# Sequence Changes in an Antibody Fv Against 4-Oxalocrotonate Tautomerase

The target is 4-oxalocrotonate tautomerase from Orbaceae, a member of an enzyme family known for its catalytic amino-terminal proline. The sequence used may be one domain of the protein.

Target sequence: MPILTLTTSIAITESKQEKIAKSLTTLTSQCLHKNKDVTMVNIVPDHGLWFGANGLVTDAVYQLSIFITAGTNTEKDIVSWLDETWQYLRKELDIADDSVCYTSVLNNDGTNWGFNGINQSTRNKT

The binder is an antibody Fv, a heavy and a light variable domain.

Starting sequence: VH: QVQLVQSGPEVKKPGTSMKISCKASGFDISMSYMQWVRQARGQRLEWIGWISPFSGNTNYAQKFQERVTITRDMSTSTAYMELSSLRSEDTAVYYCAAMLLDDEYFAYWGQGTLVTVSS VL: DIQMTQSPSSLSASVGDRVTITCRASQSVYSDLNWYQQKPGRAPKLLIYAASSLQSGVPSRFSGSGSGTDFTLTISSLQPEDFATYYCQQDYGRTYTFGQGTKLEIK

Modelled complex:
């Protein structure tokens, strides 16, 4: 049950946000083999991002994170997801090749997170 | 109008290679995973692999890993599948199919290409 | 690879009949299960995606159900144009696989 957060410097129409959310859900299923039915995508458009401690980034950039259960993916899966999401988002958001866009994978113990009051460790046993 | 048009039938000898083209029109190939599937007479559909429109990375079924190459040419909106070291059991109809990233389903199929491998 | 097993392999039915075809995966594919119709000499046609979602342009007499390992395609009232071979296909795993097919014949 992954949770994705995409924060970006550019404004994105509501219909384009829907396209990106569906696309990221698909890529997460293809690369990390996560259940699409319980994948959540949070999009934060038109947000201030500072890089290099010197000022607000004026070009298109983003930060992407994903929260997953530790031990459910190999390094090969993660490398694939990092590459596919970068290539997709760079094209979709028109990111320049020399831009720095951070992407992180947050592996969390299955006891420490879940949904609707039940942790992932308990859900995996059923 | 969404359309996938494949190259014509081929007759090949064992040990040779074949390459099938699949030209797309009416949709954005630059946002579509192009897939290849084959079907021998009276047999089930068999997935061969796909190519990412974003990275150009490929994913092949293990059975084909050593013999298949899937490529694409964005300028002509065309995907290609090449299978080498052909055997008689490679005789089949080969299909291309498009999977849209935001739809993710094999919704659009080419007409199929019969490849016959005989000595 | 995730193996897909369909049942039955073939069946005979009459126009107006209710028809049920099952598909079992060797491991959970969650809802990542598609159903296709194929007529002789034609490419497969997508009917159902994501286990239960009806593809645009497909008649409402077709429905899909199930999740995990067990899936069902139902045709509520069989029509003459529905005589074909039906395939399930999973798109969850690293490789995609199809069931062996179910041939639906006119009685």
């Amino acid at each position: 049950m992954p949770i994705l957060t995409l924060t970006t410097s550019i404004a994105i129409t509501e219909s384009k946000q829907e396209k990106i959310a569906k696309s990221l859900t698909t890529l997460t299923s293809q690369c990390l083999h996560k259940n699409k039915d319980v994948t959540m995508v949070n999009i934060v458009p038109d947000h201030g991002l500072w890089f290099g401690a010197n000022g607000l980034v004026t070009d298109a950039v983003y930060q992407l994170s994903i929260f997953i259960t530790a031990g459910t993916n190999t390094e090969k899966d993660i490398v694939s997801w990092l590459d596919e999401t970068w290539q997709y988002l760079r094209k979709e958001l028109d990111i320049a090749d020399d831009s720095v866009c951070y992407t992180s994978v947050l592996n969390n113990d299955g006891t420490n997170w879940g949904f609707n009051g039940i942790n992932q460790s308990t859900r995996n046993k059923t | 109008q969404v359309q996938l048009v494949q190259s014509g039938p081929e007759v090949k000898k064992p040990g040779t290679s074949m390459k099938i083209s699949c030209k797309a029109s009416g949709f954005d190939i630059s946002m579509s995973y192009m897939q290849w599937v084959r079907q021998a007479r009276g047999q089930r559909l068999e997935w061969i692999g796909w190519i990412s429109p974003f990275s150009g990375n490929t994913n092949y079924a293990q059975k084909f890993q050593e013999r298949v190459t899937i490529t694409r040419d964005m300028s002509t909106s065309t995907a290609y599948m090449e299978l080498s070291s052909l055997r008689s059991e490679d005789t089949a109809v080969y299909y291309c199919a498009a999977m849209l990233l935001d739809d993710e389903y094999f919704a659009y199929w080419g007409q199929g290409t019969l490849v016959t491998v005989s000595s | 690879d995730i193996q897909m097993t369909q049942s039955p392999s073939s069946l005979s039915a009459s126009v107006g009949d209710r028809v049920t075809i099952t598909c079992r995966a060797s491991q959970s594919v969650y809802s990542d299960l598609n159903w296709y119709q194929q007529k002789p000499g034609r490419a497969p046609k997508l009917l159902i995606y994501a286990a239960s979602s009806l593809q645009s342009g497909v008649p409402s007499r077709f429905s899909g159900s199930g999740s995990g390992t067990d899936f069902t395609l139902t045709i509520s009232s069989l029509q003459p144009e529905d005589f074909a071979t039906y395939y399930c296909q999973q798109d969850y795993g690293r490789t995609y696989t199809f069931g062996q097919g179910t041939k639906l014949e006119i009685k």

All structures here are computed models, and whether a replacement helps, harms or leaves binding unchanged is likewise a calculation, not a measurement. Residues are numbered sequentially along each chain, not by an antibody scheme.

The site combines helical residues (Lys19 to Cys31, Asp77 to Glu92) with a loop, His33 to Asp37. Leu27 and Tyr88 offer hydrophobic surface, Lys19, Lys36 and Lys91 carry positive charge, and Asp83 and Glu84 carry negative charge. In the starting model, the heavy chain covers the helices with Tyr33, Phe54 and Leu101, while the light chain reaches the loop through Asp32, Tyr92 and Arg94. Each mutant below is compared with the parent sequence, the best design up to that point.

## 1. Heavy E104G and light R94H

With heavy E104G and light R94H, the mutant is predicted to bind far more strongly, and both replacements enter the parent sequence. Heavy Glu104, in CDR-H3, bonds to target Thr26 and forms a salt bridge with Lys36; Gly104 keeps only a backbone hydrogen bond to Lys36. Light Arg94, in CDR-L3, gives up a salt bridge with Asp77, but His94 still packs against and hydrogen-bonds to His33. On paper more is lost than gained, so the contacts do not explain the size of the improvement, nor which replacement drives it.

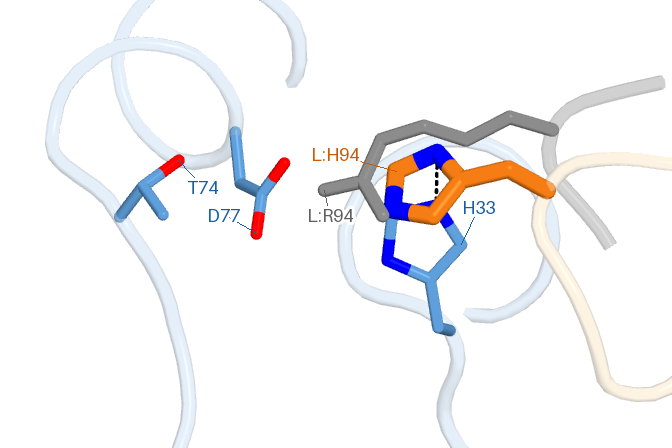
Light R94H, with the old side chain in gray, the new one in orange and target residues His33, Thr74 and Asp77 in blue. The close-ups each come from a single predicted structure, whose polar contacts are dashed; the text follows the consensus of the predictions, so the two can differ.

## 2. Heavy S52R and heavy D102Y

The replacements heavy S52R, in CDR-H2, and heavy D102Y, in CDR-H3, are together disfavored by the calculation, and the parent sequence stands. Arg52 exchanges the hydrogen bond of Ser52 to Glu84 for a salt bridge with the same residue. Tyr102 still rests against Lys19, as Asp102 does, but without a negative charge to pair with the lysine, which may contribute to the loss. The binder also shifts on the target, and heavy Phe54 loses its packing on Tyr88.

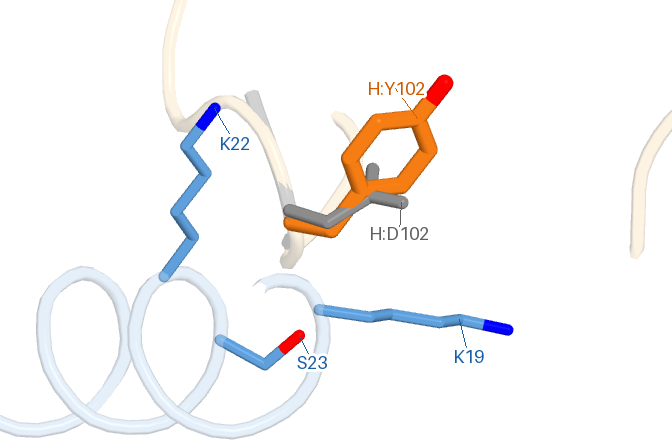
Heavy D102Y beside target residues Lys19, Lys22 and Ser23.

## 3. Heavy Y33R and light S31A

Heavy Y33R and light S31A produce a mutant expected to be a much weaker binder, so neither is retained. Heavy Tyr33, in CDR-H1, packs on Leu27 and Gln30 of the target. Light Ser31, in CDR-L1, makes only marginal contact with Asn35 and Asp37. The model does not settle on a reliable placement for the mutant, so its new contacts cannot be read. Loss of the aromatic ring at heavy 33 is a plausible cause, though the two replacements are not separated.

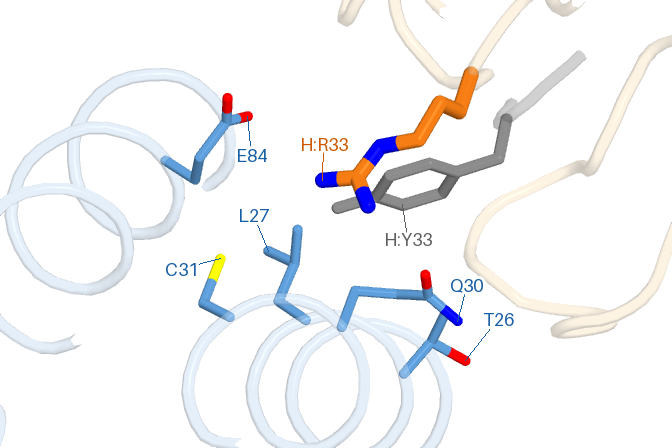
Heavy Y33R near target residues Thr26, Leu27, Gln30, Cys31 and Glu84.

## 4. Heavy M31F and heavy Y33K

Here heavy M31F and heavy Y33K alter CDR-H1 together, and predicted affinity decreases sharply; the parent sequence is unchanged. Met31 packs on Tyr88 and Lys91, and Tyr33 on Leu27 and Gln30. Phenylalanine keeps position 31 hydrophobic, whereas lysine puts a flexible charged chain where an aromatic ring was, which is the likelier source of trouble. The mutant has no dependable modelled placement to confirm this.

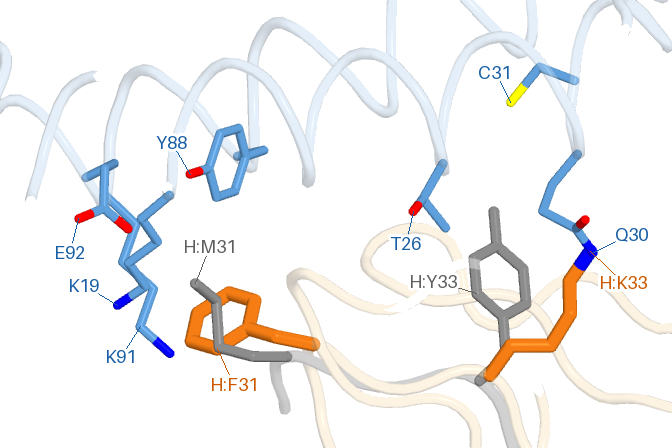
Heavy M31F and Y33K, laid onto the earlier design's pose, with target residues Lys19, Thr26, Gln30, Cys31, Tyr88, Lys91 and Glu92.

## 5. Heavy S55D and light S31R

Heavy S55D and light S31R yield a mutant that is predicted to weaken binding, and the parent sequence is kept. Ser55, in CDR-H2, hydrogen-bonds to Glu84 through both its side chain and its backbone. Asp55 loses both bonds and sits close to Asp83, so repulsion between like charges probably contributes. Light Arg31 gains packing on Asp37, and heavy Tyr33 gains a hydrogen bond to Glu84, but these do not offset the overall result.

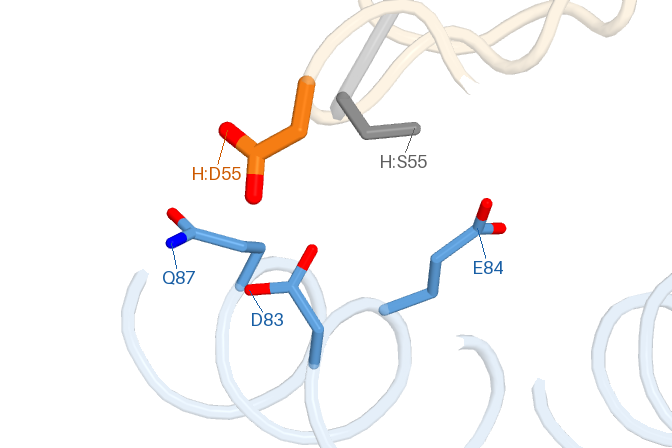
Heavy S55D facing target residues Asp83, Glu84 and Gln87.

## 6. Heavy D102E, light D32E and light H94R

Combining heavy D102E, light D32E and light H94R leaves predicted affinity essentially unchanged, and the parent sequence is not updated. Heavy Glu102 packs on Lys19 just as Asp102 does. Light Glu32 gains packing on Asn35 and Lys36 and hydrogen bonds in the loop, yet remains close to the like-charged Asp37. Light Arg94 regains the salt bridge with Asp77 while keeping its His33 contacts. The new contacts bring no net predicted gain, and opposing effects among the three replacements cannot be ruled out.

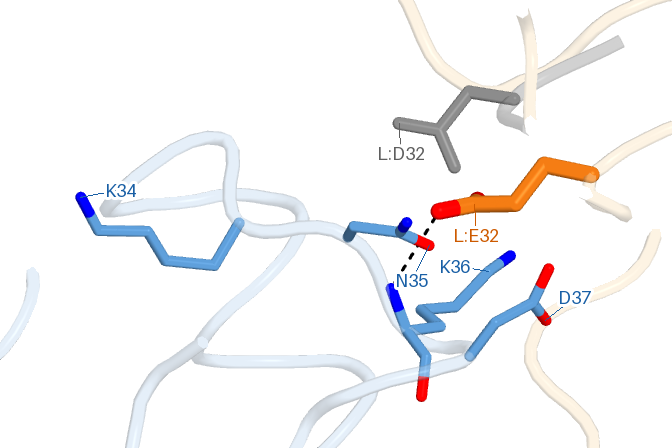
Light D32E against target residues Lys34, Asn35, Lys36 and Asp37.

## 7. Heavy M31F, heavy Y33K and light H94R

Adding light H94R to heavy M31F and heavy Y33K gives a mutant that is strongly disfavored by the calculation; none of the three is adopted. The heavy-chain pair is the one in mutant 4, and the outcome is similarly poor, so arginine at light 94 offers no evident rescue. Again the model finds no trustworthy placement. The result fits a need for the aromatic ring of heavy Tyr33 over Leu27 and Gln30.

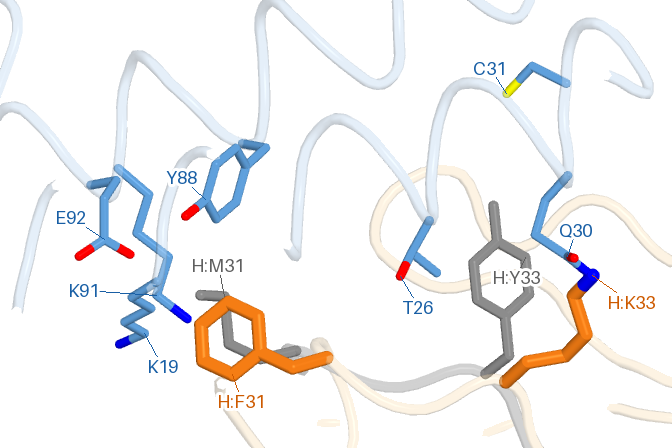
Heavy M31F and Y33K, laid onto the earlier design's pose, with target residues Lys19, Thr26, Gln30, Cys31, Tyr88, Lys91 and Glu92.

## 8. Heavy W50L, heavy F54Q and heavy L101N

Heavy W50L, heavy F54Q and heavy L101N are predicted to diminish binding severely, and the parent sequence remains. Trp50 only brushes Gln30, but Phe54 packs on Glu84, Gln87 and Tyr88, and Leu101 packs on Ser23, Thr26, Leu27 and Tyr88. Glutamine and asparagine put polar groups at these two well-packed positions, a likely reason for the drop. With no reliable placement, the share of each replacement stays unknown.

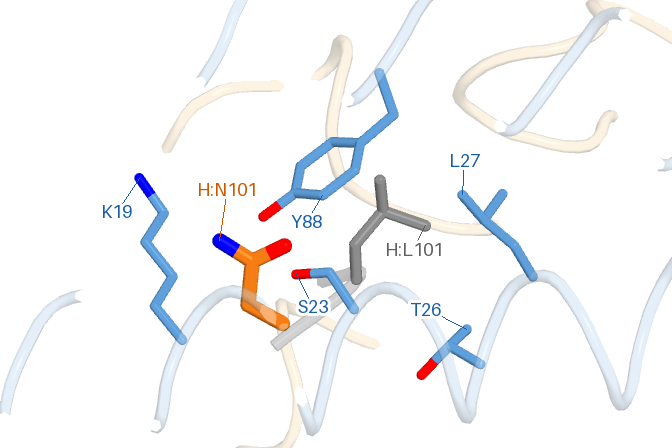
Heavy L101N, laid onto the earlier design's pose, with target residues Lys19, Ser23, Thr26, Leu27 and Tyr88.

## 9. Heavy P53L, light D32E and light Q55H

The mutant carrying heavy P53L, light D32E and light Q55H is expected to be a stronger binder, and all three replacements join the parent sequence. Neither heavy Leu53 nor light His55 makes a steady contact with the target. Light Glu32 does: it packs on Asn35 and Lys36, hydrogen-bonds to the backbone of Lys36, and is no longer flagged as close to Asp37. Its longer acidic side chain near a lysine may help, but the same replacement brings no net gain in mutant 6, so the credit remains shared.

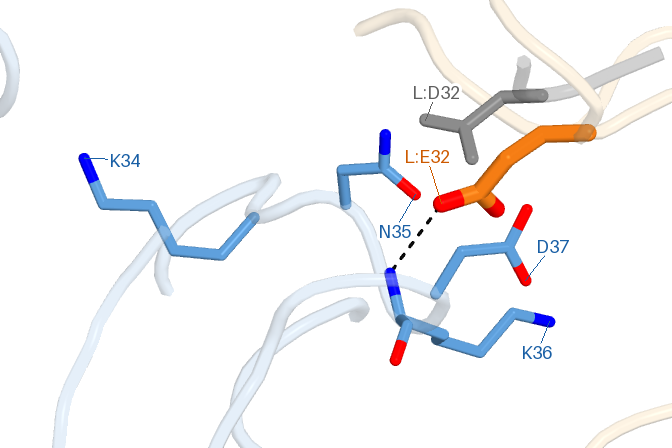
Light D32E against target residues Lys34, Asn35, Lys36 and Asp37.

## 10. Heavy Y33K and heavy S55P

With heavy Y33K and heavy S55P, predicted affinity decreases by a wide margin, and the parent sequence is retained. Tyr33 now hydrogen-bonds to Glu84 as well as packing on Leu27 and Gln30; Ser55 hydrogen-bonds to Glu84 and packs on Gln87. Lysine removes the ring, and proline has no side-chain hydroxyl to replace that of serine. Either could hurt, and the model gives no firm placement that would distinguish them.

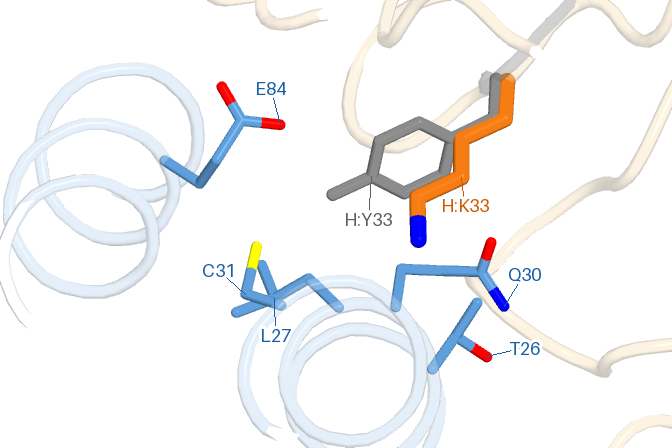
Heavy Y33K, laid onto the earlier design's pose, with target residues Thr26, Leu27, Gln30, Cys31 and Glu84.

## 11. Heavy S52K and light H94Q

Heavy S52K and light H94Q together are predicted to weaken binding greatly, so the parent sequence carries on unaltered. Ser52 hydrogen-bonds to Glu84, and light His94 packs on and hydrogen-bonds to His33. Lysine should suit Glu84 by charge, and glutamine can still form hydrogen bonds, so the old contacts alone do not account for such a large loss. No convincing placement of the mutant is available.

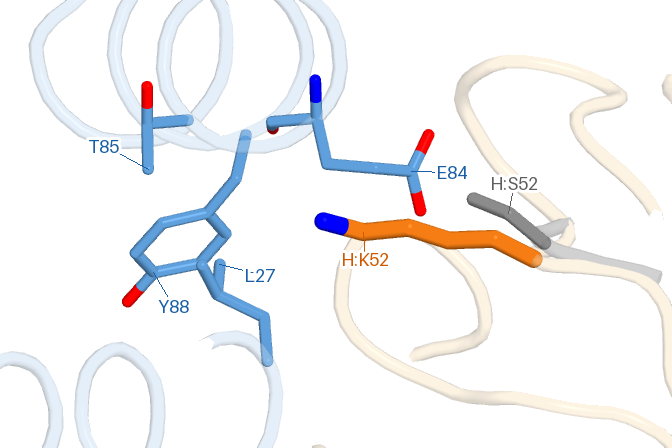
Heavy S52K, laid onto the earlier design's pose, with target residues Leu27, Glu84, Thr85 and Tyr88.

## 12. Heavy Y33I and light E32W

Heavy Y33I and light E32W give a mutant that is heavily disfavored by the calculation, and neither is carried forward. This time the contacts can be read. Ile33 still packs on Gln30 but loses Leu27 and the hydrogen bond to Glu84. Light Trp32 packs on Lys36 and Asp37 and hydrogen-bonds to Asn35 and Asp37, but it lacks the negative charge that suits Lys36. Both losses are plausible contributors.

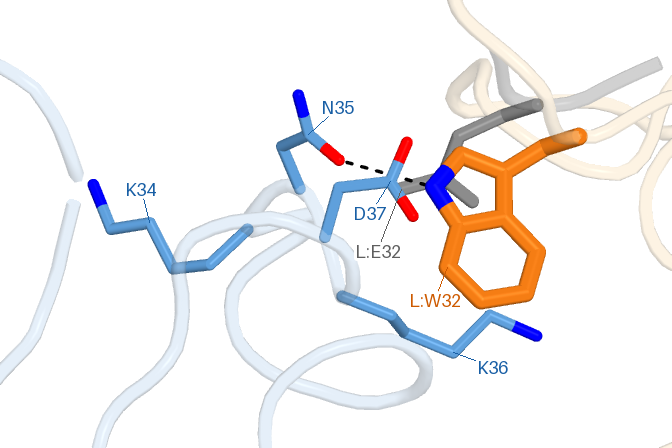
Light E32W among target residues Lys34, Asn35, Lys36 and Asp37.

## 13. Heavy W50F and heavy G104L

Replacing heavy Trp50 and Gly104 through W50F and G104L is predicted to diminish binding, and the parent sequence holds. Phe50 keeps the packing on Gln30 but, lacking a polar side-chain group, cannot keep the hydrogen bond. Leu104 gains packing on Thr26 and Lys36 while the backbone hydrogen bond to Lys36 disappears. Added bulk at 104 therefore brings contact without a predicted benefit, at least alongside W50F.

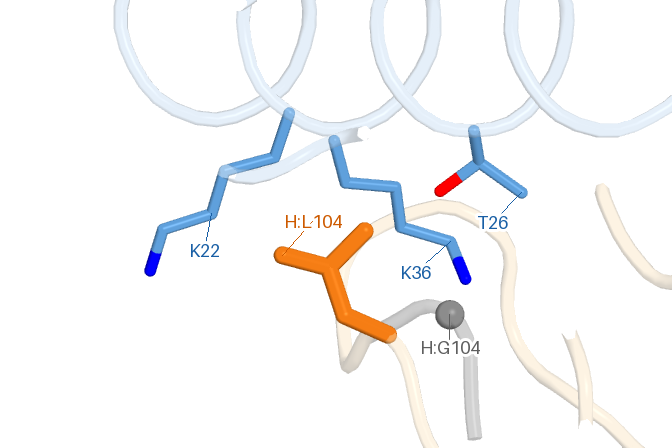
Heavy G104L near target residues Lys22, Thr26 and Lys36.

## 14. Heavy D102E and light D91T

Heavy D102E and light D91T are together predicted to strengthen binding, and both pass into the parent sequence. Glu102 stays packed on Lys19, retaining a suitable negative charge, and its backbone gains a hydrogen bond to Ser23. Light Asp91, in CDR-L3, loses a salt bridge with Lys36, while the backbone of Thr91 bonds to Gln30. Light Glu32 also gains a hydrogen bond to Ser29. The contacts do not show which replacement matters more.

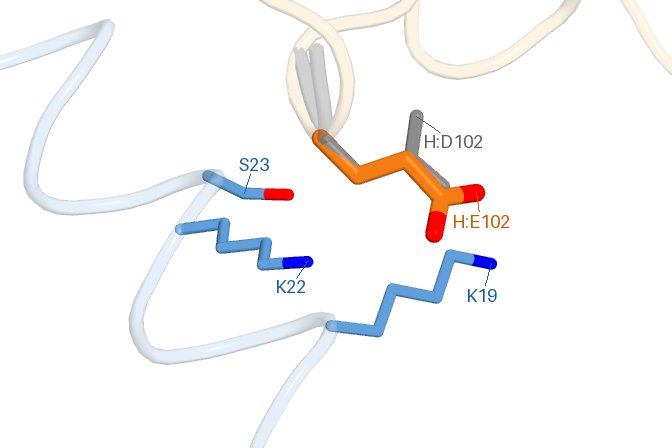
Heavy D102E beside target residues Lys19, Lys22 and Ser23.

## 15. Heavy S52N and light E32Q

For heavy S52N with light E32Q, the mutant is expected to be a weaker binder, and the parent sequence is left as it is. Asn52 keeps the hydrogen bond to Glu84 and adds packing. Light Gln32 retains its hydrogen bond to Ser29 and its packing on Lys36, but being neutral it loses the salt bridge with Lys36, a likely contributor. Heavy Tyr33 and Phe54 also lose their packing on Leu27.

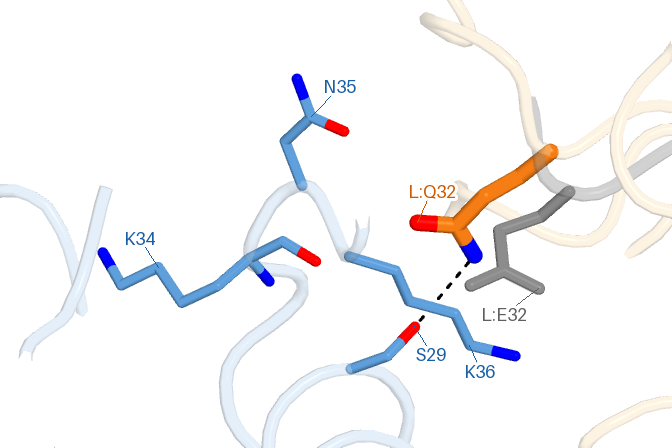
Light E32Q near target residues Ser29, Lys34, Asn35 and Lys36.

## The final design

The best design is the mutant from section 14. It carries heavy P53L, D102E and G104 in place of the original glutamate, with light D32E, Q55H, D91T and R94H, and is predicted to bind far more strongly than the starting sequence.

Final sequence: VH: QVQLVQSGPEVKKPGTSMKISCKASGFDISMSYMQWVRQARGQRLEWIGWISLFSGNTNYAQKFQERVTITRDMSTSTAYMELSSLRSEDTAVYYCAAMLLEDGYFAYWGQGTLVTVSS VL: DIQMTQSPSSLSASVGDRVTITCRASQSVYSELNWYQQKPGRAPKLLIYAASSLHSGVPSRFSGSGSGTDFTLTISSLQPEDFATYYCQQTYGHTYTFGQGTKLEIK

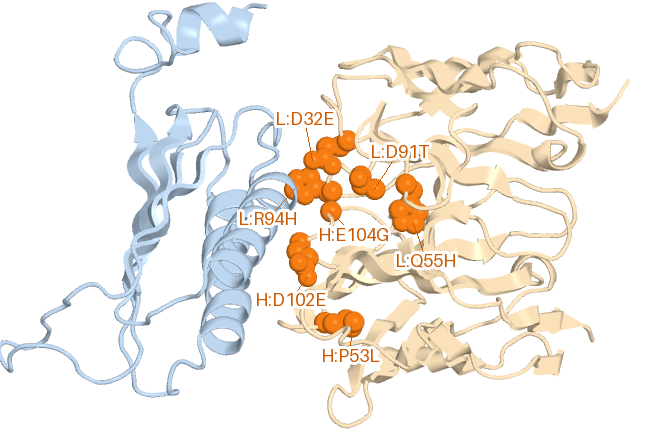
The whole final complex, with the target in pale blue, the binder in pale orange and side chains that differ from the start as orange spheres.

## What this target wants from a binder

The predictions favor a heavy chain that keeps an aromatic, hydrogen-bonding tyrosine at 33, over Leu27 and Gln30 and within reach of Glu84. Arginine, lysine and isoleucine there all accompany large predicted losses, though always with another replacement. Hydrophobic side chains at 54 and 101 suit the surface around Leu27 and Tyr88; their polar substitutes are tested only together, and with W50L.

Near Glu84, small serines at heavy 52 and 55 are the safest choice. Arginine, lysine and asparagine at 52, and aspartate and proline at 55, all appear in weaker predicted mutants, even where charge seems favorable. At heavy 102, an acidic residue beside Lys19 is preferred, and glutamate is well tolerated. Glycine at 104 accompanies a large gain and leucine a loss, so bulk there is best avoided, with the caveat that neither is tested alone.

On the light chain, glutamate at 32 fits Lys36, while neutral glutamine and tryptophan appear in weaker mutants. Histidine at 94 keeps contact with His33, but its advantage over arginine is unproven. Across the site, the predictions warn against placing negative charge near Asp83, and show that an added salt bridge or extra packing does not by itself ensure a better design.